The target is a bacterial SRPBCC domain-containing protein: MADMLHAIAIEAAPAKVYRALTTAPGLQGWWTGDAKAQARVRSVAVFGFGGGATVFRMRIVKLAPGKRVEWRCLGDDKEWKGTRLRFKLKRRKGGGTELRFTHAGWRSTKGWFRLCNTTWGALMFYLKGYVETGKKRPLFSGKA

The starting binder is a nanobody, numbered sequentially rather than by an antibody scheme: EVQLVESGGGLVQAGGSLRLSCVASGIAVEMGPMAWYRQPPGNERDWVATIFFHILRYADSVKGRFTVSRDNAKNTLYLQMNSLEPEDTATYYCWDDSRSIWGQGTLVTVSS

A model of the two together, with the target as the first chain:
């Protein structure tokens, strides 16, 4: 079992980062333009790609406002199935937020592990850019 | 600047095969979802196939006959079209999800 680990500093309060992770408009600002979500434990967030040809569904398993978000990846992709996405937020001394991201529980590092690891690194900067500037520039447009 | 350039279209008889190419610049073809669409004469643009990571998806009308693939070293997306039918006549477009960019298209004409 292998985990992807990323950290990034975001010049915004943890509550603002939390909203970007848990609301549909937030997720549409940095990840995919085709995202649906409600900030409720047990709800299913839906991420569309390629004009809807590919859909990834994530169950929200933990929410602690301004502190923690965790999703469990459902069976839409064989490599993502049963993995977890964890976001931990801490207010930084001197201002802003330290975000620690984990994509946990990969059964193998073969296949798409390395490319997904690079993509998460890029997505951390897309999240930072969105939260700090308010400009919606998701990595994936999601719609044709 | 991101550009997609399709090629490989032409006239082919029913039952024949063609391979379309989409050469990308300014993006890497493996980075995000890429797709083929087609626009039959006088009709709306229809989705044909999408590739995203190892996930390949096809419209029901082309399953078993068409194959989408890519060559990362050449930064090129392909559409292999076999057992072509007159109903496959269309302008074929390559689309990149990340920037929502289209190519100019390549015309495929299938004669009976």
């Amino acid at each position: 079992m292998a985990d992807m680990l990323h950290a990034i500093a975001i010049e915004a309060a943890p509550a603002k980062v939390y909203r970007a992770l848990t609301t549909a408009p937030g997720l549409q600002g940095w990840w995919t333009g085709d995202a649906k979500a409600q900030a409720r434990v047990r709800s299913v967030a839906v991420f569309g790609f390629g004009g809807g040809a590919t859909v990834f569904r994530m169950r929200i398993v933990k929410l602690a406002p301004g502190k923690r978000v965790e999703w469990r990846c459902l069976g839409d992709d064989k490599e993502w199935k049963g993995t977890r996405l964890r976001f931990k937020l801490k207010r930084r001394k001197g201002g802003g937020t330290e975000l620690r991201f984990t994509h946990a529980g990969w059964r193998s590092t073969k296949g798409w592990f390395r490319l997904c690891n690079t993509t998460w690194g890029a997505l951390m900067f897309y999240l930072k850019g969105y939260v700090e500037t308010g400009k919606k520039r998701p990595l994936f447009s999601g719609k044709a | 600047e991101v550009q997609l350039v399709e090629s490989g279209g032409g006239l082919v008889q029913a039952g024949g095969s063609l391979r379309l190419s989409c050469v990308a610049s300014g993006i890497a073809v493996e980075m995000g979802p890429m797709a083929w669409y087609r626009q039959p004469p006088g009709n709306e643009r229809d989705w044909v196939a999408t590739i995203f990571f190892h996930i390949l998806r096809y419209a029901d009308s082309v399953k078993g006959r068409f194959t989408v693939s890519r060559d990362n070293a050449k930064n090129t997306l392909y559409l292999q079209m076999n057992s072509l039918e007159p109903e496959d006549t269309a302008t074929y477009y390559c689309w990149d999800d990340s920037r929502s960019i289209w190519g100019q298209g390549t015309l495929v004409t299938v004669s009976s």

The site spans a target helix (Leu115, Thr118, Thr119), strands (Phe49, Ala53, Thr54, Phe56) and loops (including Gly50, Asp77, Trp112 and Leu139 through Ala144). Every structure here is computed, and every outcome comes from a predicted interface score, not a measurement. Each step alters the parent, the best design so far.

What happens when the binder's Pro33, in CDR1, becomes Met? The variant is inferior by the score. Proline rests against target Phe49, Gly50 and Phe140, and its compact ring may fit there better than a long, flexible chain. The variant cannot be placed reliably, so this remains an inference.

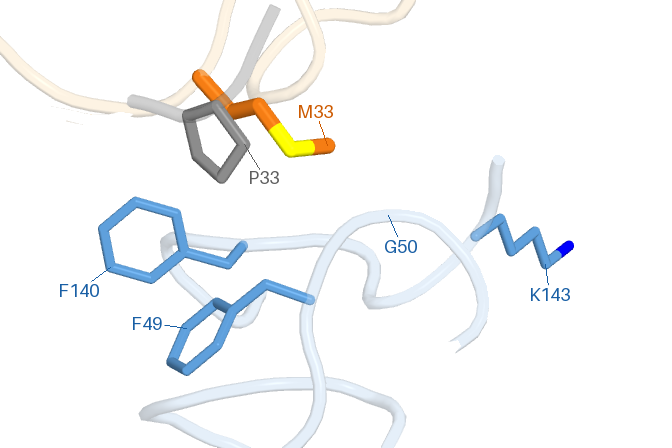
Pro33 to Met, with the old side chain gray, the new one orange, and target Phe49, Gly50, Phe140 and Lys143 blue. Only one of the repeated predictions is pictured each time, with dashes for its possible hydrogen bonds; a bond that most other predictions lack is treated as absent in the text.

How about Ile55 to Met in CDR2, with Ser98 to Asp and Ser100 to Glu in CDR3? By the score, this is far inferior. Ile55 lies against target Phe56, while both serines skim the loop around target Ser141. No dependable arrangement emerges; losing branched packing or adding negative charge could each be responsible.

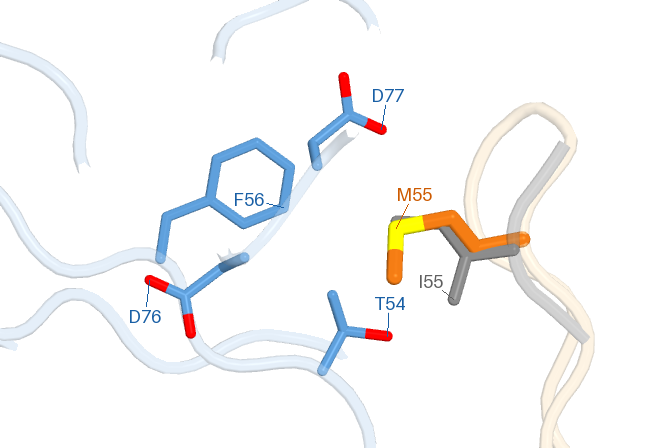
Ile55 to Met, overlaid on the parent's pose, near target Thr54, Phe56 and Asp77.

What follows from Phe53 to Ser and Ile55 to Lys in CDR2, plus Trp95 to Glu in CDR3? The result is far inferior to the parent. Phe53 meets target Trp112, Leu115 and Cys116, Ile55 meets target Phe56, and Trp95 covers target Gly50, Lys143 and Ala144. The new contacts are uncertain, but polar replacements probably strip away useful hydrophobic surface.

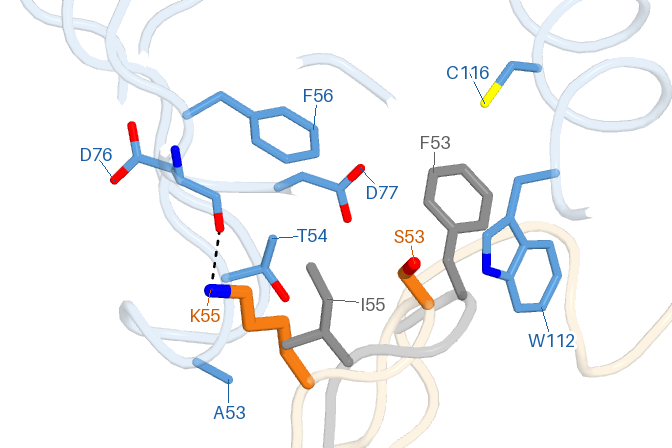
Ile55 to Lys and Phe53 to Ser, with target Phe56, Asp77, Trp112 and Cys116.

And Met31 to Ile and Gly32 to Ser in CDR1, with Phe52 to Met in CDR2? This step scores as inferior. The original CDR1 pair only grazes target Phe140, whereas Phe52 presses on target Phe49 and Thr54. Losing that ring is a plausible cause, though there is no trustworthy structure to check.

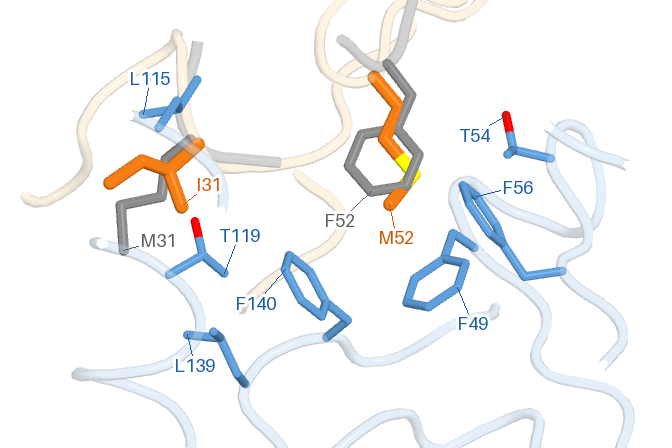
Phe52 to Met and Met31 to Ile, among target Phe49, Thr54, Leu115 and Phe140.

What do Arg57 to Lys in CDR2 and Ser100 to Asn in CDR3 do? The pair is superior by the score and gives a new parent. Lysine keeps arginine's positive charge, its packing on target Ala53 and its hydrogen bond to that backbone. Asparagine, like serine, only brushes the target. The binder's Asp97 gains a hydrogen bond to the backbone of target Gly50, which may help, but the replaced residues' own contacts do not explain the gain.

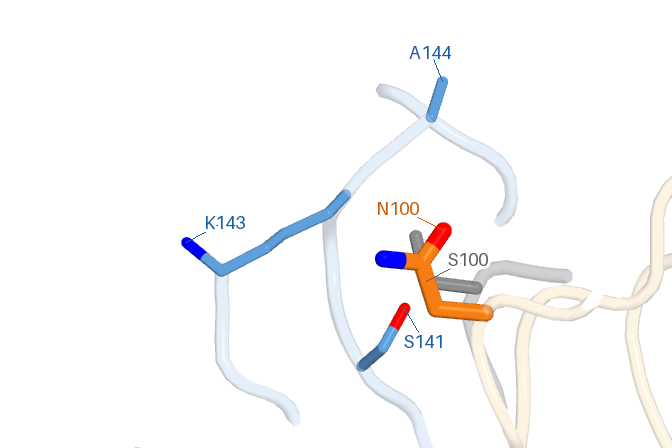
Ser100 to Asn, beside target Ser141, Lys143 and Ala144.

What if Phe52 to Tyr accompanies Asp97 to Asn and Asn100 to Ser in CDR3? The combination is far inferior, and its placement is unresolved. In the parent, Phe52 touches target Phe49, Thr54 and Phe140, and Asp97 hydrogen-bonds to target Gly50, Ser141 and Gly142. Asparagine swaps an acceptor oxygen for a donor group, which could upset that network; tyrosine's hydroxyl might also crowd its neighbours.

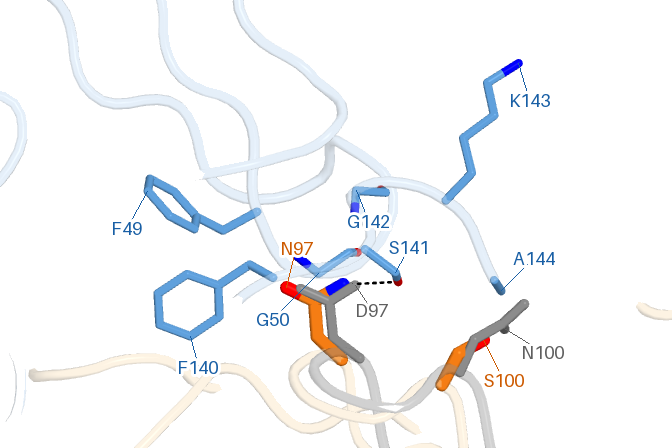
Asp97 to Asn and Asn100 to Ser, with target Gly50, Ser141, Gly142 and Lys143.

How do Trp95 to Tyr and Arg99 to Pro, both in CDR3, fare? Together they are inferior by the score. Tyrosine retains target Lys143 and Ala144 and hydrogen-bonds to target Ser141, but leaves target Gly50. Proline gives up a faint touch on target Tyr126. Elsewhere, contacts form while some packing on target Gly50, Ala53 and Thr54 disappears, so the smaller ring or stiffer loop may shift the binder unfavourably.

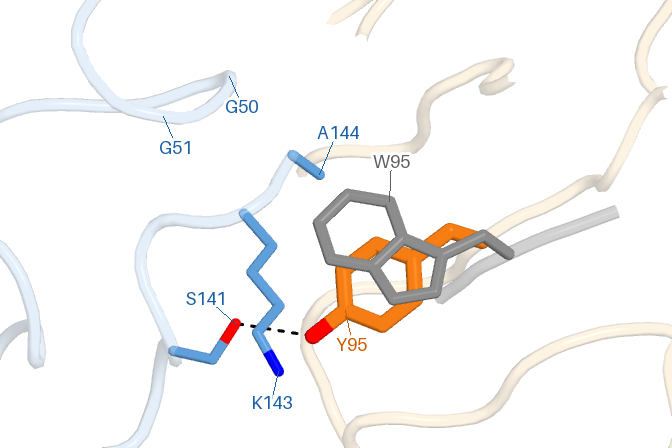
Trp95 to Tyr, near target Gly50, Ser141, Lys143 and Ala144.

What comes of Met31 to Thr, Phe52 to Trp and Lys57 to Trp? The score rates this far inferior. The parent's residues contact, respectively, target Leu115, the patch around target Phe49, and target Ala53. The tryptophans may be too bulky against the strands, but the variant's geometry is too uncertain to tell.

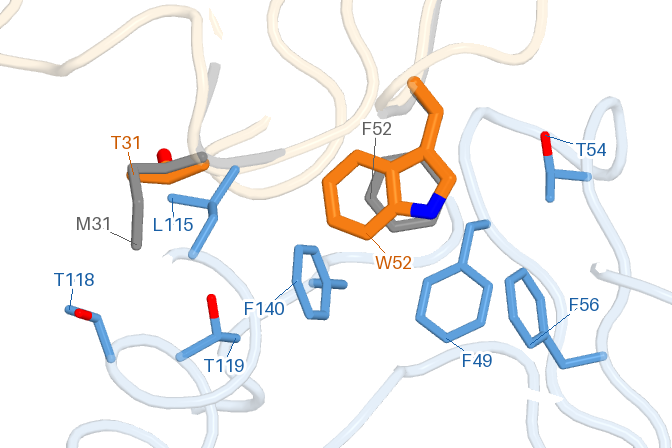
Phe52 to Trp and Met31 to Thr, overlaid on the parent's pose, with target Phe49, Leu115 and Phe140.

What about His54 to Ala alone, in CDR2? It is about level by the score, and the parent stays. Histidine hydrogen-bonds to target Asp77 and Trp112 and lies against target Glu79; alanine scarcely reaches Trp112. Perhaps those bonds only repay the cost of taking polar groups out of water.

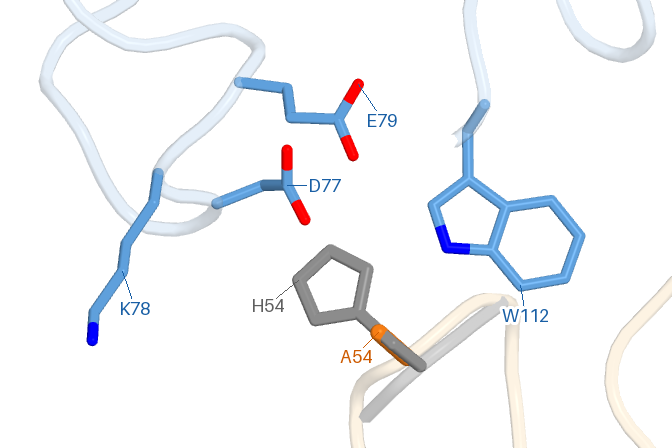
His54 to Ala, beside target Asp77, Glu79 and Trp112.

Where do Gly32 to Ser, Phe53 to Tyr and Arg99 to Ala lead? This design is superior by the score and becomes the parent. Tyrosine keeps a ring against target Trp112 and Leu115, loses target Cys116, and adds a hydrogen bond to target Thr119. Ser32 and Ala99 make no lasting contact, while the binder's Met31 newly reaches target Thr118. The hydroxyl is an attractive explanation, although this step does not isolate it.

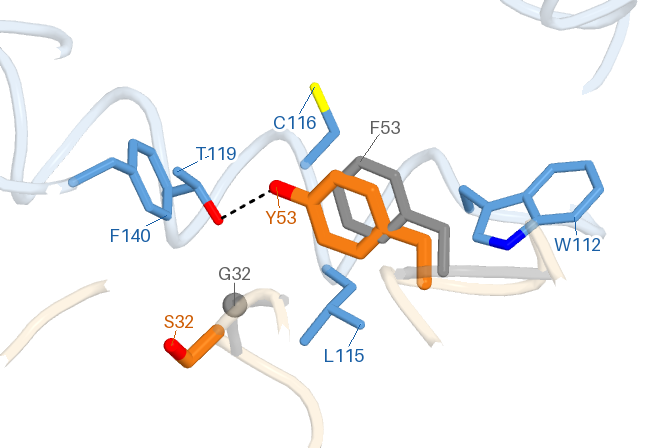
Phe53 to Tyr and Gly32 to Ser, with target Trp112, Leu115, Thr119 and Phe140.

How does Met31 to Phe compare? By the score it is superior, and it is carried forward. Methionine touches target Leu115, Thr118 and Thr119; phenylalanine keeps Leu115 and Thr118, and the binder's His54 loses its hydrogen bond to target Trp112. The contacts alone do not explain the gain, though a rigid ring may sit more snugly on the helix.

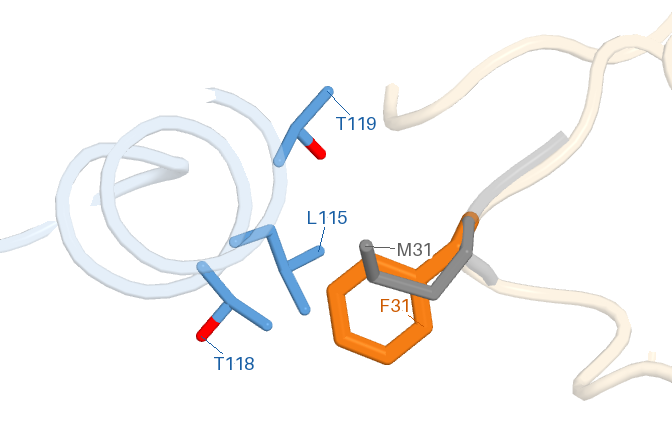
Met31 to Phe, against target Leu115, Thr118 and Thr119.

What is the effect of Phe31 to Leu, Tyr53 to Ser and Lys57 to Arg? The variant is far inferior to its parent. Leucine holds target Leu115 but loses Thr118. Serine touches and hydrogen-bonds to target Trp112 but misses Leu115 and Thr119, and arginine meets target Ala53 without the backbone bond. Reduced coverage of the helix probably contributes, despite some new packing elsewhere.

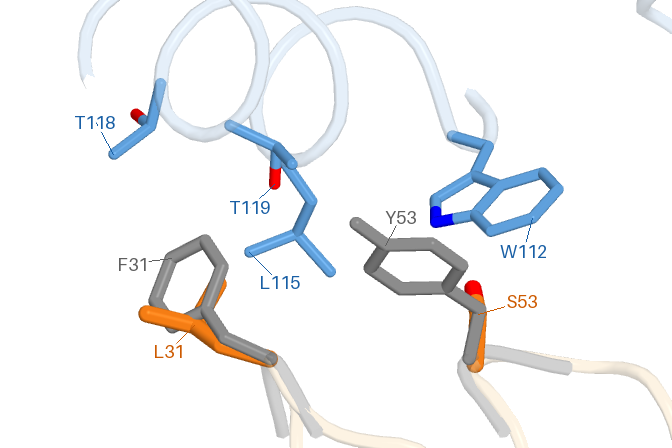
Phe31 to Leu and Tyr53 to Ser, with target Trp112, Leu115, Thr118 and Thr119.

And Ser98 to Asn, in CDR3? The score is essentially unchanged, so serine stays. Either small polar residue hydrogen-bonds to the backbone of target Leu139. The binder's Asp97 loses bonds to target Ser141, but gains such as its packing on target Phe140 may compensate.

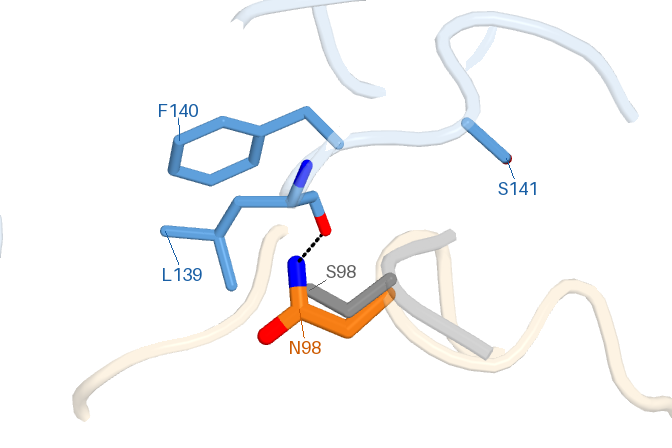
Ser98 to Asn, near target Leu139, Phe140 and Ser141.

What does Tyr53 to Trp bring? The replacement is inferior by the score. Tryptophan keeps target Trp112 and reaches target Trp80 and Cys116, giving up Leu115 and the Thr119 hydrogen bond. The binder's Phe31 also leaves target Leu115 and Thr118, suggesting that the larger ring disturbs its neighbour's fit.

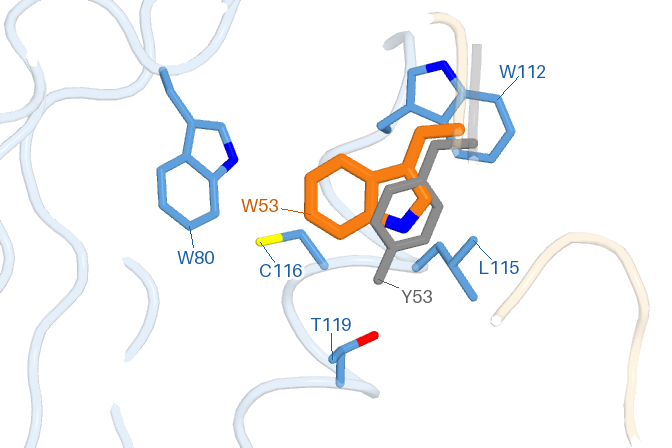
Tyr53 to Trp, among target Trp80, Trp112, Leu115, Cys116 and Thr119.

How does Leu56 to Ile, in CDR2, turn out? It scores about the same, and the parent is retained. Neither side chain makes sustained contact with the target, which likely explains the indifference.

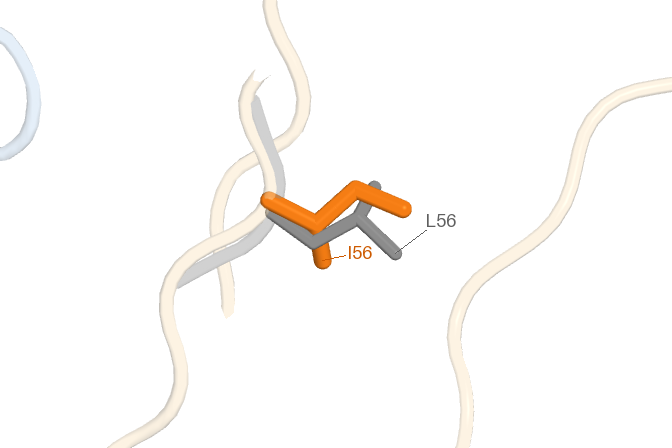
Leu56 to Ile, with no target residue close enough to draw.

The best design overall carries Met31 to Phe, Gly32 to Ser, Phe53 to Tyr, Arg57 to Lys, Arg99 to Ala and Ser100 to Asn. It is far superior to the start by the score, with a moderately confident predicted interface.

Its sequence is: EVQLVESGGGLVQAGGSLRLSCVASGIAVEFSPMAWYRQPPGNERDWVATIFYHILKYADSVKGRFTVSRDNAKNTLYLQMNSLEPEDTATYYCWDDSANIWGQGTLVTVSS

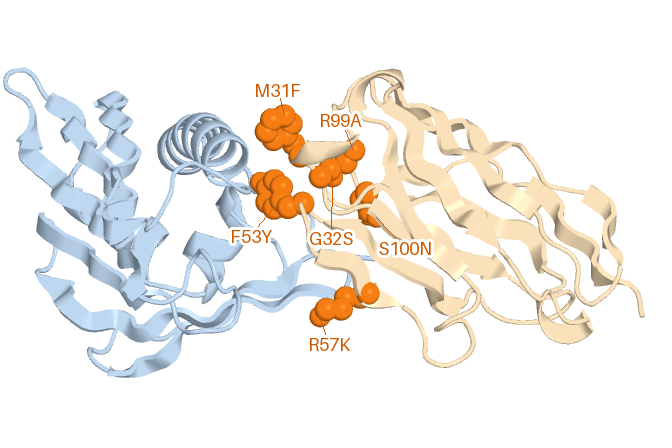
The final complex, with the target pale blue, the binder pale orange and side chains that differ from the start as orange spheres.

So what does this target want? At its helix, the predictions favor aromatic binder residues: Phe at 31, and Tyr rather than Trp at 53, where a hydroxyl can reach target Thr119. They also favor Pro over Met at 33. With less certainty, because replacements came in groups, they favor hydrophobic Phe52 and Ile55 along with Lys57 against the target's strands, and broad Trp95 and hydrogen-bonding Asp97 against its loops. Binder positions 54, 56 and 98 tolerate the single replacements tried. The predictions discourage trading hydrophobic contacts for small polar or charged residues, and enlarging the CDR2 rings to tryptophan.